The target was a MipA/OmpV family protein from a Myxococcales bacterium, possibly a single domain of it. The binding site lay mainly across its strands and adjoining loops, where nonpolar side chains were interspersed with charged ones.

Target sequence: MLAGAALALLTSSVAEARTPLPTVEVVPSPRRVRLIDTRGPIQFGWGWSNHYRAPVYQMSFEAQTSFVALSNTTWLHLSLGESAVISAVRPPGEETTPGFLGLDLGLGLSRYAPRGPAFVVGASSGPRWSTDRDDLRPNGVGVVGKAELYPFYRTVTELVHDDRNWLRRYLLSGMNVWVSARWDWVGPQQANTYAAGVGLDVGRSIMLPVLMAVDRRR

The starting design, a 66-residue helical minibinder: SEEIKKAKKEMYDFKLRFAKKIMKKIKELKEDGDDDDEDKKAKISLLKLILFMISMNLIALAIFLS

Computed backbone of the complex, before any changes:
Amino acid sequence: MLAGAALALLTSSVAEARTPLPTVEVVPSPRRVRLIDTRGPIQFGWGWSNHYRAPVYQMSFEAQTSFVALSNTTWLHLSLGESAVISAVRPPGEETTPGFLGLDLGLGLSRYAPRGPAFVVGASSGPRWSTDRDDLRPNGVGVVGKAELYPFYRTVTELVHDDRNWLRRYLLSGMNVWVSARWDWVGPQQANTYAAGVGLDVGRSIMLPVLMAVDRRR
Amino acid sequence: SEEIKKAKKEMYDFKLRFAKKIMKKIKELKEDGDDDDEDKKAKISLLKLILFMISMNLIALAIFLS
Repeated sequence: MLAGAALALLTSSVAEARTPLPTVEVVPSPRRVRLIDTRGPIQFGWGWSNHYRAPVYQMSFEAQTSFVALSNTTWLHLSLGESAVISAVRPPGEETTPGFLGLDLGLGLSRYAPRGPAFVVGASSGPRWSTDRDDLRPNGVGVVGKAELYPFYRTVTELVHDDRNWLRRYLLSGMNVWVSARWDWVGPQQANTYAAGVGLDVGRSIMLPVLMAVDRRR
Repeated sequence: SEEIKKAKKEMYDFKLRFAKKIMKKIKELKEDGDDDDEDKKAKISLLKLILFMISMNLIALAIFLS
């Protein structure tokens, strides 16, 4: 039931977009297996902003689609992400905490070996929207560099064909730690933000085991 | 603490307001009456993708806040 409702919502959106699919949008059918490994990490972290002179919280969702194999262990990927940065400190007299939301399109490299860790690096850029405006027109642009480590990474194909302790394995395969550096020009401001945190690929760690459980439970 | 919970809630509220503006824009584009405009169809598809990405984040953040 949960997989069916989620699938119906996602299928409707994907069918109209015809864009590269993130991992969380894997079609729940044993007859159709995606050939390109895709990641959809949700990430949370903490950092420091030189502009706000304050700690910040950073949260993101990013779809990463590997599309060119450069070697047996290295892939070029395309990324599309949404992120938000908000100051941990509200200045006195302000009604809202300073921050911004951004969308980023980029490229990166993914490196992994079977049963080994995966290393992901990438760079992306795109428009920004500050929290103090109520407008869909962007008032900024930025650039993000990010590095991610997945200590227990497994591809979707490896996960589908491995029956042992699959629930724990799915969760572990999507767990990651990350660091980022970003340069953002939002309104009259220029901000440098350095952050680090943890994340989870919801496609392989949450959606895939749900879809597989629905297919296999009696 | 309380300061961490407050910042997380402000992040959630900001993303929710942005998602609502996206839904409003999609509704406005659909009501424009030009059904065969390929630029409009592309804008609606892009806005739906962005809304999906933000919605996944909102669900995760709601769980994280609890």

All structures were computed, and each effect reported here reflects a prediction of interface quality rather than a measurement. Each trial mutated the best binder so far, called the working design, and was judged against it.

## Trial 1: F14N and I54K

In the binder's first helix, F14 rested on target L101, S130 and T131; in its second, I54 lay against target E82. With F14N and I54K together, predicted affinity fell, and the pair was dropped. The variant could not be placed reliably on the target. Both mutations replaced nonpolar packing groups with polar ones, so either could have been responsible.

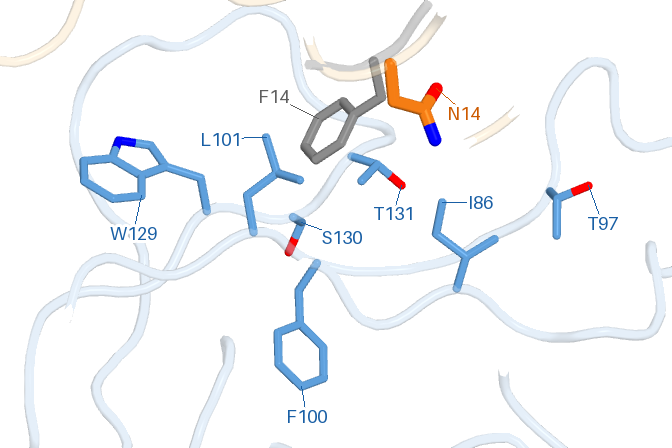
F14N near target L101, S130 and T131, with the old side chain gray, the new one orange and target residues blue. These views use one predicted model apiece and draw its polar contacts as dashes; the discussion ignores those that don't recur across predictions.

## Trial 2: F14Y and F52W

F14Y added a hydroxyl to the same ring, while F52W enlarged a second-helix residue that had no consistent target partner. Predicted affinity hardly moved, and neither was kept. Y14 still met target L101 and T131 and hydrogen-bonded to the backbone of S130, while W52 reached target F61. Position 14 evidently tolerated another aromatic ring, but the added contacts brought no net benefit.

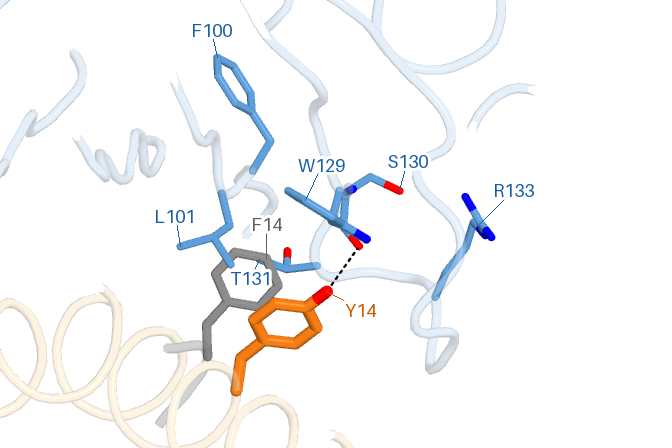
F14Y beside target L101, S130 and T131.

## Trial 3: N57L and L61F

Binder N57 and L61, in the second helix, both touched target M59, and N57 also hydrogen-bonded to target E82. The combination of N57L and L61F left predicted binding about the same and was set aside. The binder shifted, with L57 against target M59, S60 and E82, and F61 still on target M59. New packing may have offset the lost hydrogen bond.

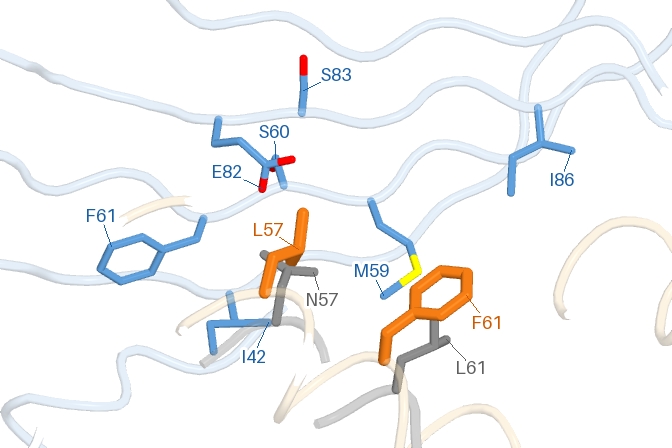
N57L and L61F with target M59, S60 and E82.

## Trial 4: K6Y

Binder K6, early in the first helix, sat near target R90, another positive charge. K6Y made no appreciable difference to predicted affinity, so lysine stayed. Removing a repulsion might have been expected to help, but the variant's placement was too uncertain to show what the tyrosine did.

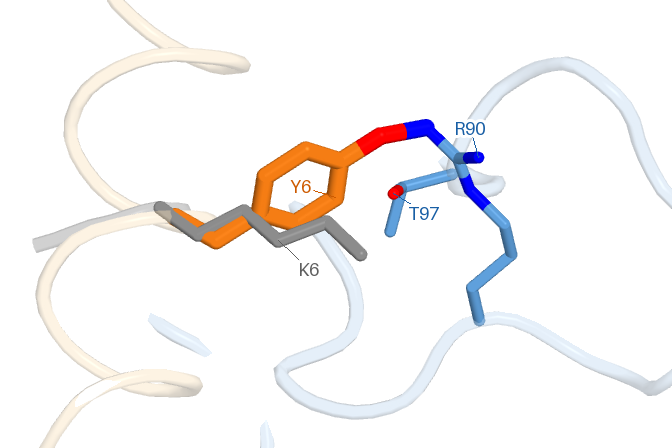
K6Y near target R90 and T97.

## Trial 5: F18W

Binder F18, in the first helix, packed against a hydrophobic cluster formed by target L101, W129 and L136. On mutation to tryptophan, predicted affinity rose sharply, and F18W entered the working design. W18 had the same partners, so its broader indole ring probably covered them more fully. Contacts also changed along the helix: binder A7 reached target F44, while binder K21 lost its salt bridge to target D134.

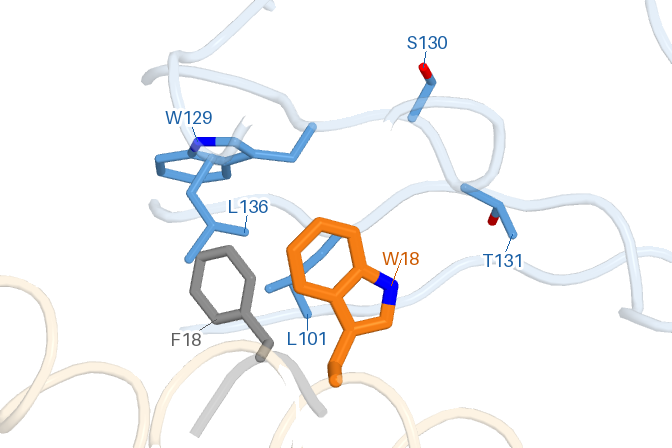
F18W among target L101, W129 and L136.

## Trial 6: F14E

Binder F14 now lay among target A84, I86, G99, F100 and T131. F14E was predicted to weaken binding greatly and was rejected. No dependable bound arrangement emerged. Glutamate presumably gave up the ring's packing and brought a carboxylate, which is costly to strip of water, into largely nonpolar surroundings.

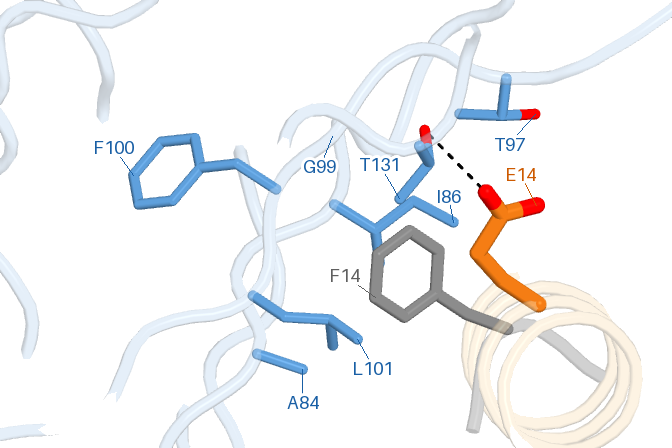
F14E with target A84, I86, G99, F100 and T131.

## Trial 7: D39E and M53F

D39E lengthened a second-helix residue with no regular target contact, and M53F replaced a methionine lying on target F61, L80, G81 and E82. Together they were expected to enhance affinity, and both were carried forward.

E39 remained free of lasting contacts, whereas F53 kept the methionine's partners and added target L103. Binder F52 also settled against target F61. A flat ring plausibly suited the space over G81, which has no side chain, although M53F was never tested alone.

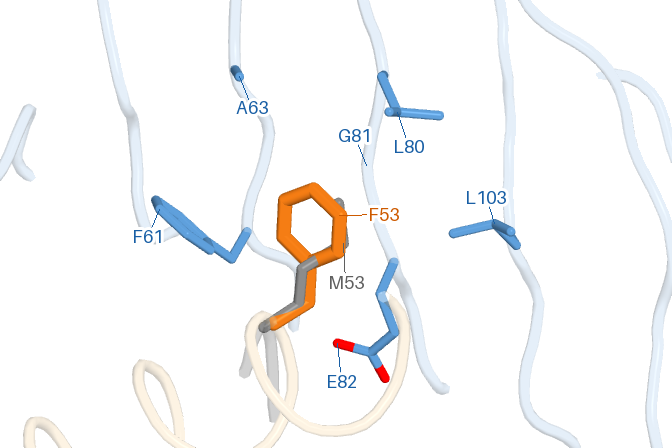
M53F with target F61, L80, G81, E82 and L103.

## Trial 8: L49R and N57L

Binder L49, in the second helix, touched target L2 and L80, while N57 retained its contacts with target M59 and E82. Predicted affinity fell steeply with L49R and N57L, which were discarded. The binder's position became uncertain. Because N57L had been tolerated in trial 3, a charged arginine facing two leucines was the likelier cause, though that earlier variant differed at other positions too.

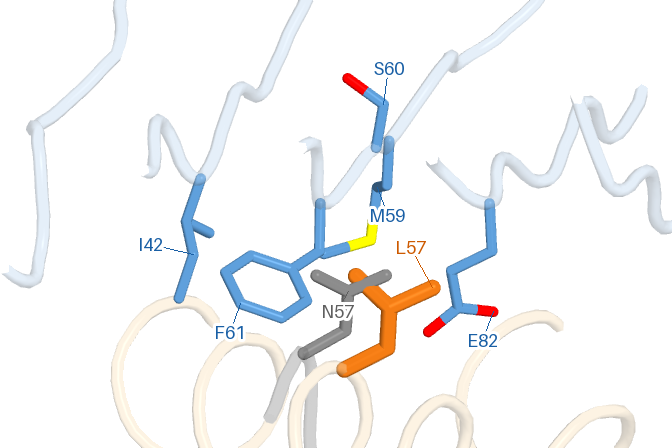
N57L near target M59, S60 and E82.

## Trial 9: E3W and F14L

Near the binder's amino terminus, E3 only grazed target Y57, while F14 occupied its patch around target I86 and F100. E3W with F14L was expected to reduce affinity substantially, leaving the working design unchanged. W3 found target W46, but L14 retained only target T131. The lost packing suggested that hydrophobicity alone was insufficient at position 14, although E3W may have contributed to the decline.

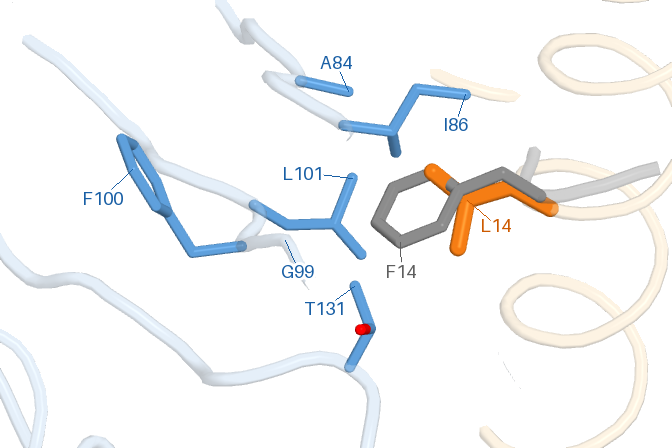
F14L with target A84, I86, F100 and T131.

## Trial 10: R17F

Binder R17, in the first helix, leaned on T96 in a target loop. Predicted affinity held roughly steady with R17F, and arginine was retained. F17 touched both target E95 and T96. This polar loop probably offered an aromatic ring little hydrophobic surface to bury.

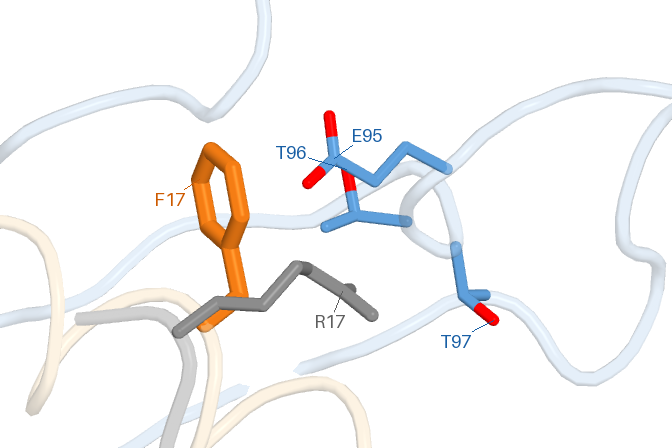
R17F beside target E95 and T96.

## Trial 11: K8A and K15Y

Two first-helix lysines were replaced in K8A and K15Y. K8 had brushed target F44, while K15 had packed on target M59 and formed a salt bridge with E82. The pair was predicted to strengthen binding and joined the working design.

A8 remained marginal to the interface. Y15 lay against target M59, E82, A84 and L101, and hydrogen-bonded to both E82 and the backbone of M59. A ring bearing a hydroxyl seemed well matched to this mixed surface, though a contribution from K8A could not be excluded.

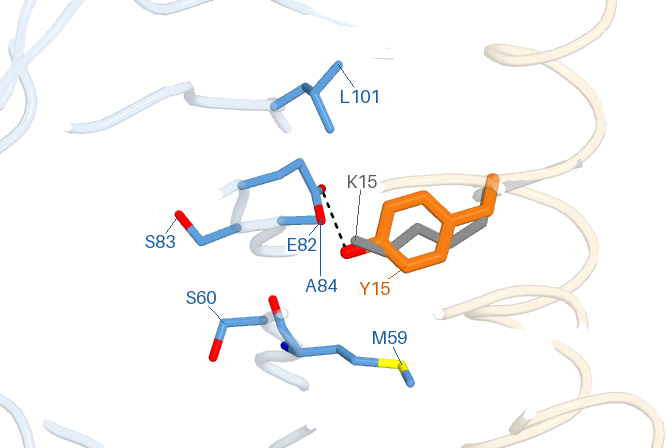
K15Y among target M59, E82, A84 and L101.

## Trial 12: A8D and K25L

Binder A8 made only glancing contact with target F44, and K25, farther along the first helix, rested on target L136. A large fall in predicted affinity followed A8D and K25L, so neither was adopted. Without a trustworthy model of the complex, the cause remained open. Aspartate is a poor helix former and would have put a charge near F44, but the loss of K25 may also have mattered.

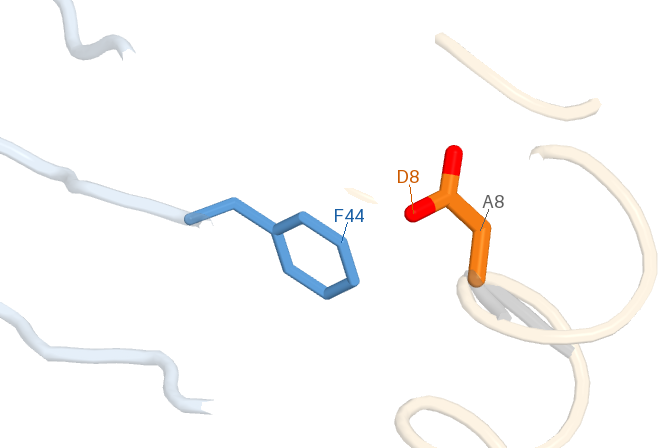
A8D near target F44, with the variant superimposed on the earlier design's pose.

## Trial 13: A7P and I54F

Binder A7 fitted against target F44 and Y57, and I54 against target E82 and L101. A7P and I54F were expected to reduce affinity and were not retained. P7 kept only Y57, while F54 had the same partners as isoleucine. Binder F14 lost target G99 and T131, and Y15 lost target L101. Proline may have distorted the first helix, or the bulkier F54 may have crowded its neighbors.

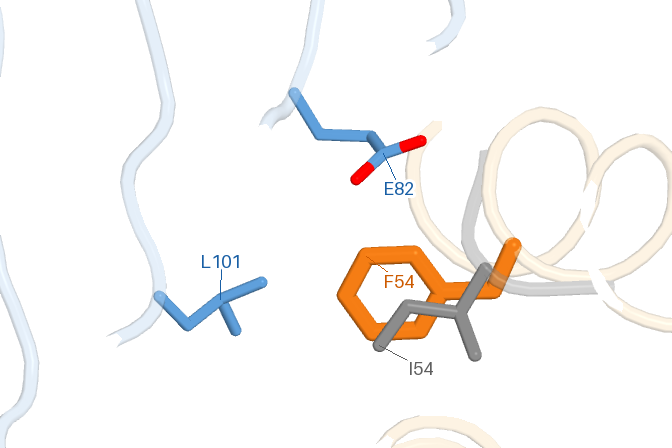
I54F against target E82 and L101.

## Trial 14: Y15Q and F53W

Binder Y15 packed and hydrogen-bonded around target M59 and E82, while F53 stretched from target F61 to L103. With Y15Q and F53W, predicted affinity fell markedly, and the working design stood.

Q15 touched only target A84. W53 hydrogen-bonded to the backbone of target F61 but lost L80 and L103, and binder L49 and F52 also lost contacts. Glutamine seemed unable to replace the ring, and tryptophan may have been too large, but their effects were not separated.

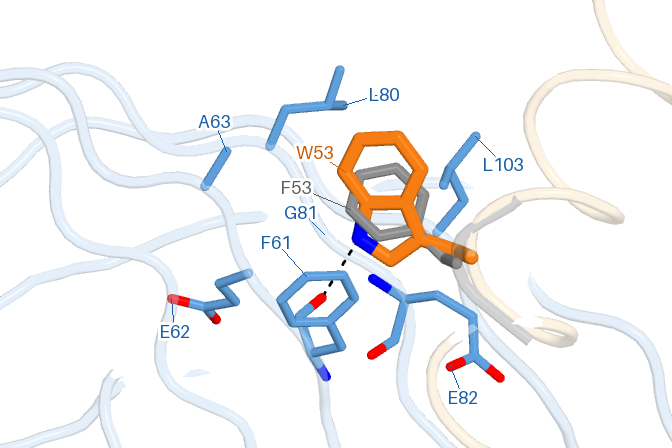
F53W with target F61, L80, G81, E82 and L103.

## Trial 15: A8M and N57H

A8M lengthened the binder residue skirting target F44, and N57H replaced the amide that met target M59 and E82. The combination was predicted to weaken binding and was dropped.

M8 found no stable partner. H57 kept a hydrogen bond to target E82, added one to the backbone of S60, and packed against I42, F44, S60 and F61. These gains did not explain the decline, though binder A7 lost target F44, and M11 lost target Q58 and I86.

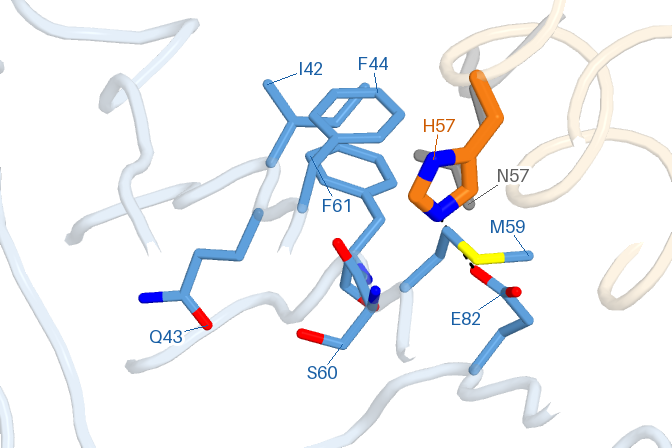
N57H among target I42, F44, S60, F61 and E82.

## The resulting design

The best design was the one from trial 11, carrying K8A, K15Y, F18W, D39E and M53F. Its interface was modelled with confidence, and its predicted affinity was far above that of the starting design.

Final sequence: SEEIKKAAKEMYDFYLRWAKKIMKKIKELKEDGDDDDEEKKAKISLLKLILFFISMNLIALAIFLS

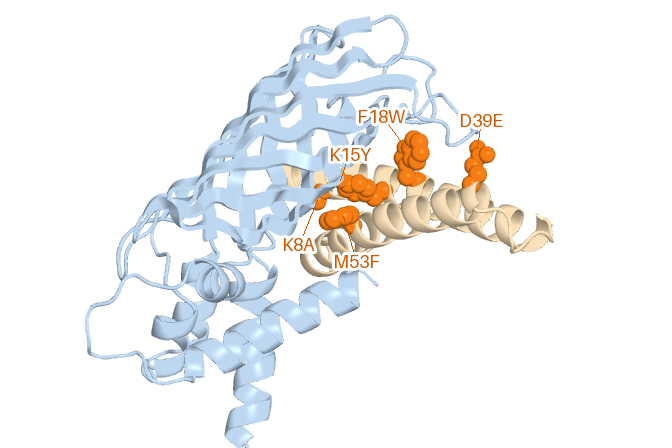
The whole final complex, with the target pale blue, the binder pale orange and side chains that differ from the start as orange spheres.

## What the target favored

The predictions favored aromatic residues at binder positions 14, 15, 18 and 53. The clearest cases, each tested alone, were tryptophan at 18 against target L101, W129 and L136, and phenylalanine over glutamate at 14, where tyrosine also appeared acceptable. Paired mutations supported tyrosine at 15, packing and hydrogen-bonding around target M59 and E82, and phenylalanine at 53, over target G81 and between F61 and L103.

Around these rings, the favored design kept alanine at binder positions 7 and 8, nonpolar residues at 11, 49 and 54, a hydrogen bond from N57 to target E82, and a salt bridge from E10 to target R90.

The predictions argued against charged or smaller side chains at binder position 14 and, less conclusively, against charge at 8, 49 or 54, proline at 7 and tryptophan at 53. Aromatic residues at 6 and 17 offered no predicted gain, so added bulk appeared useful only where the target had a matching surface to receive it.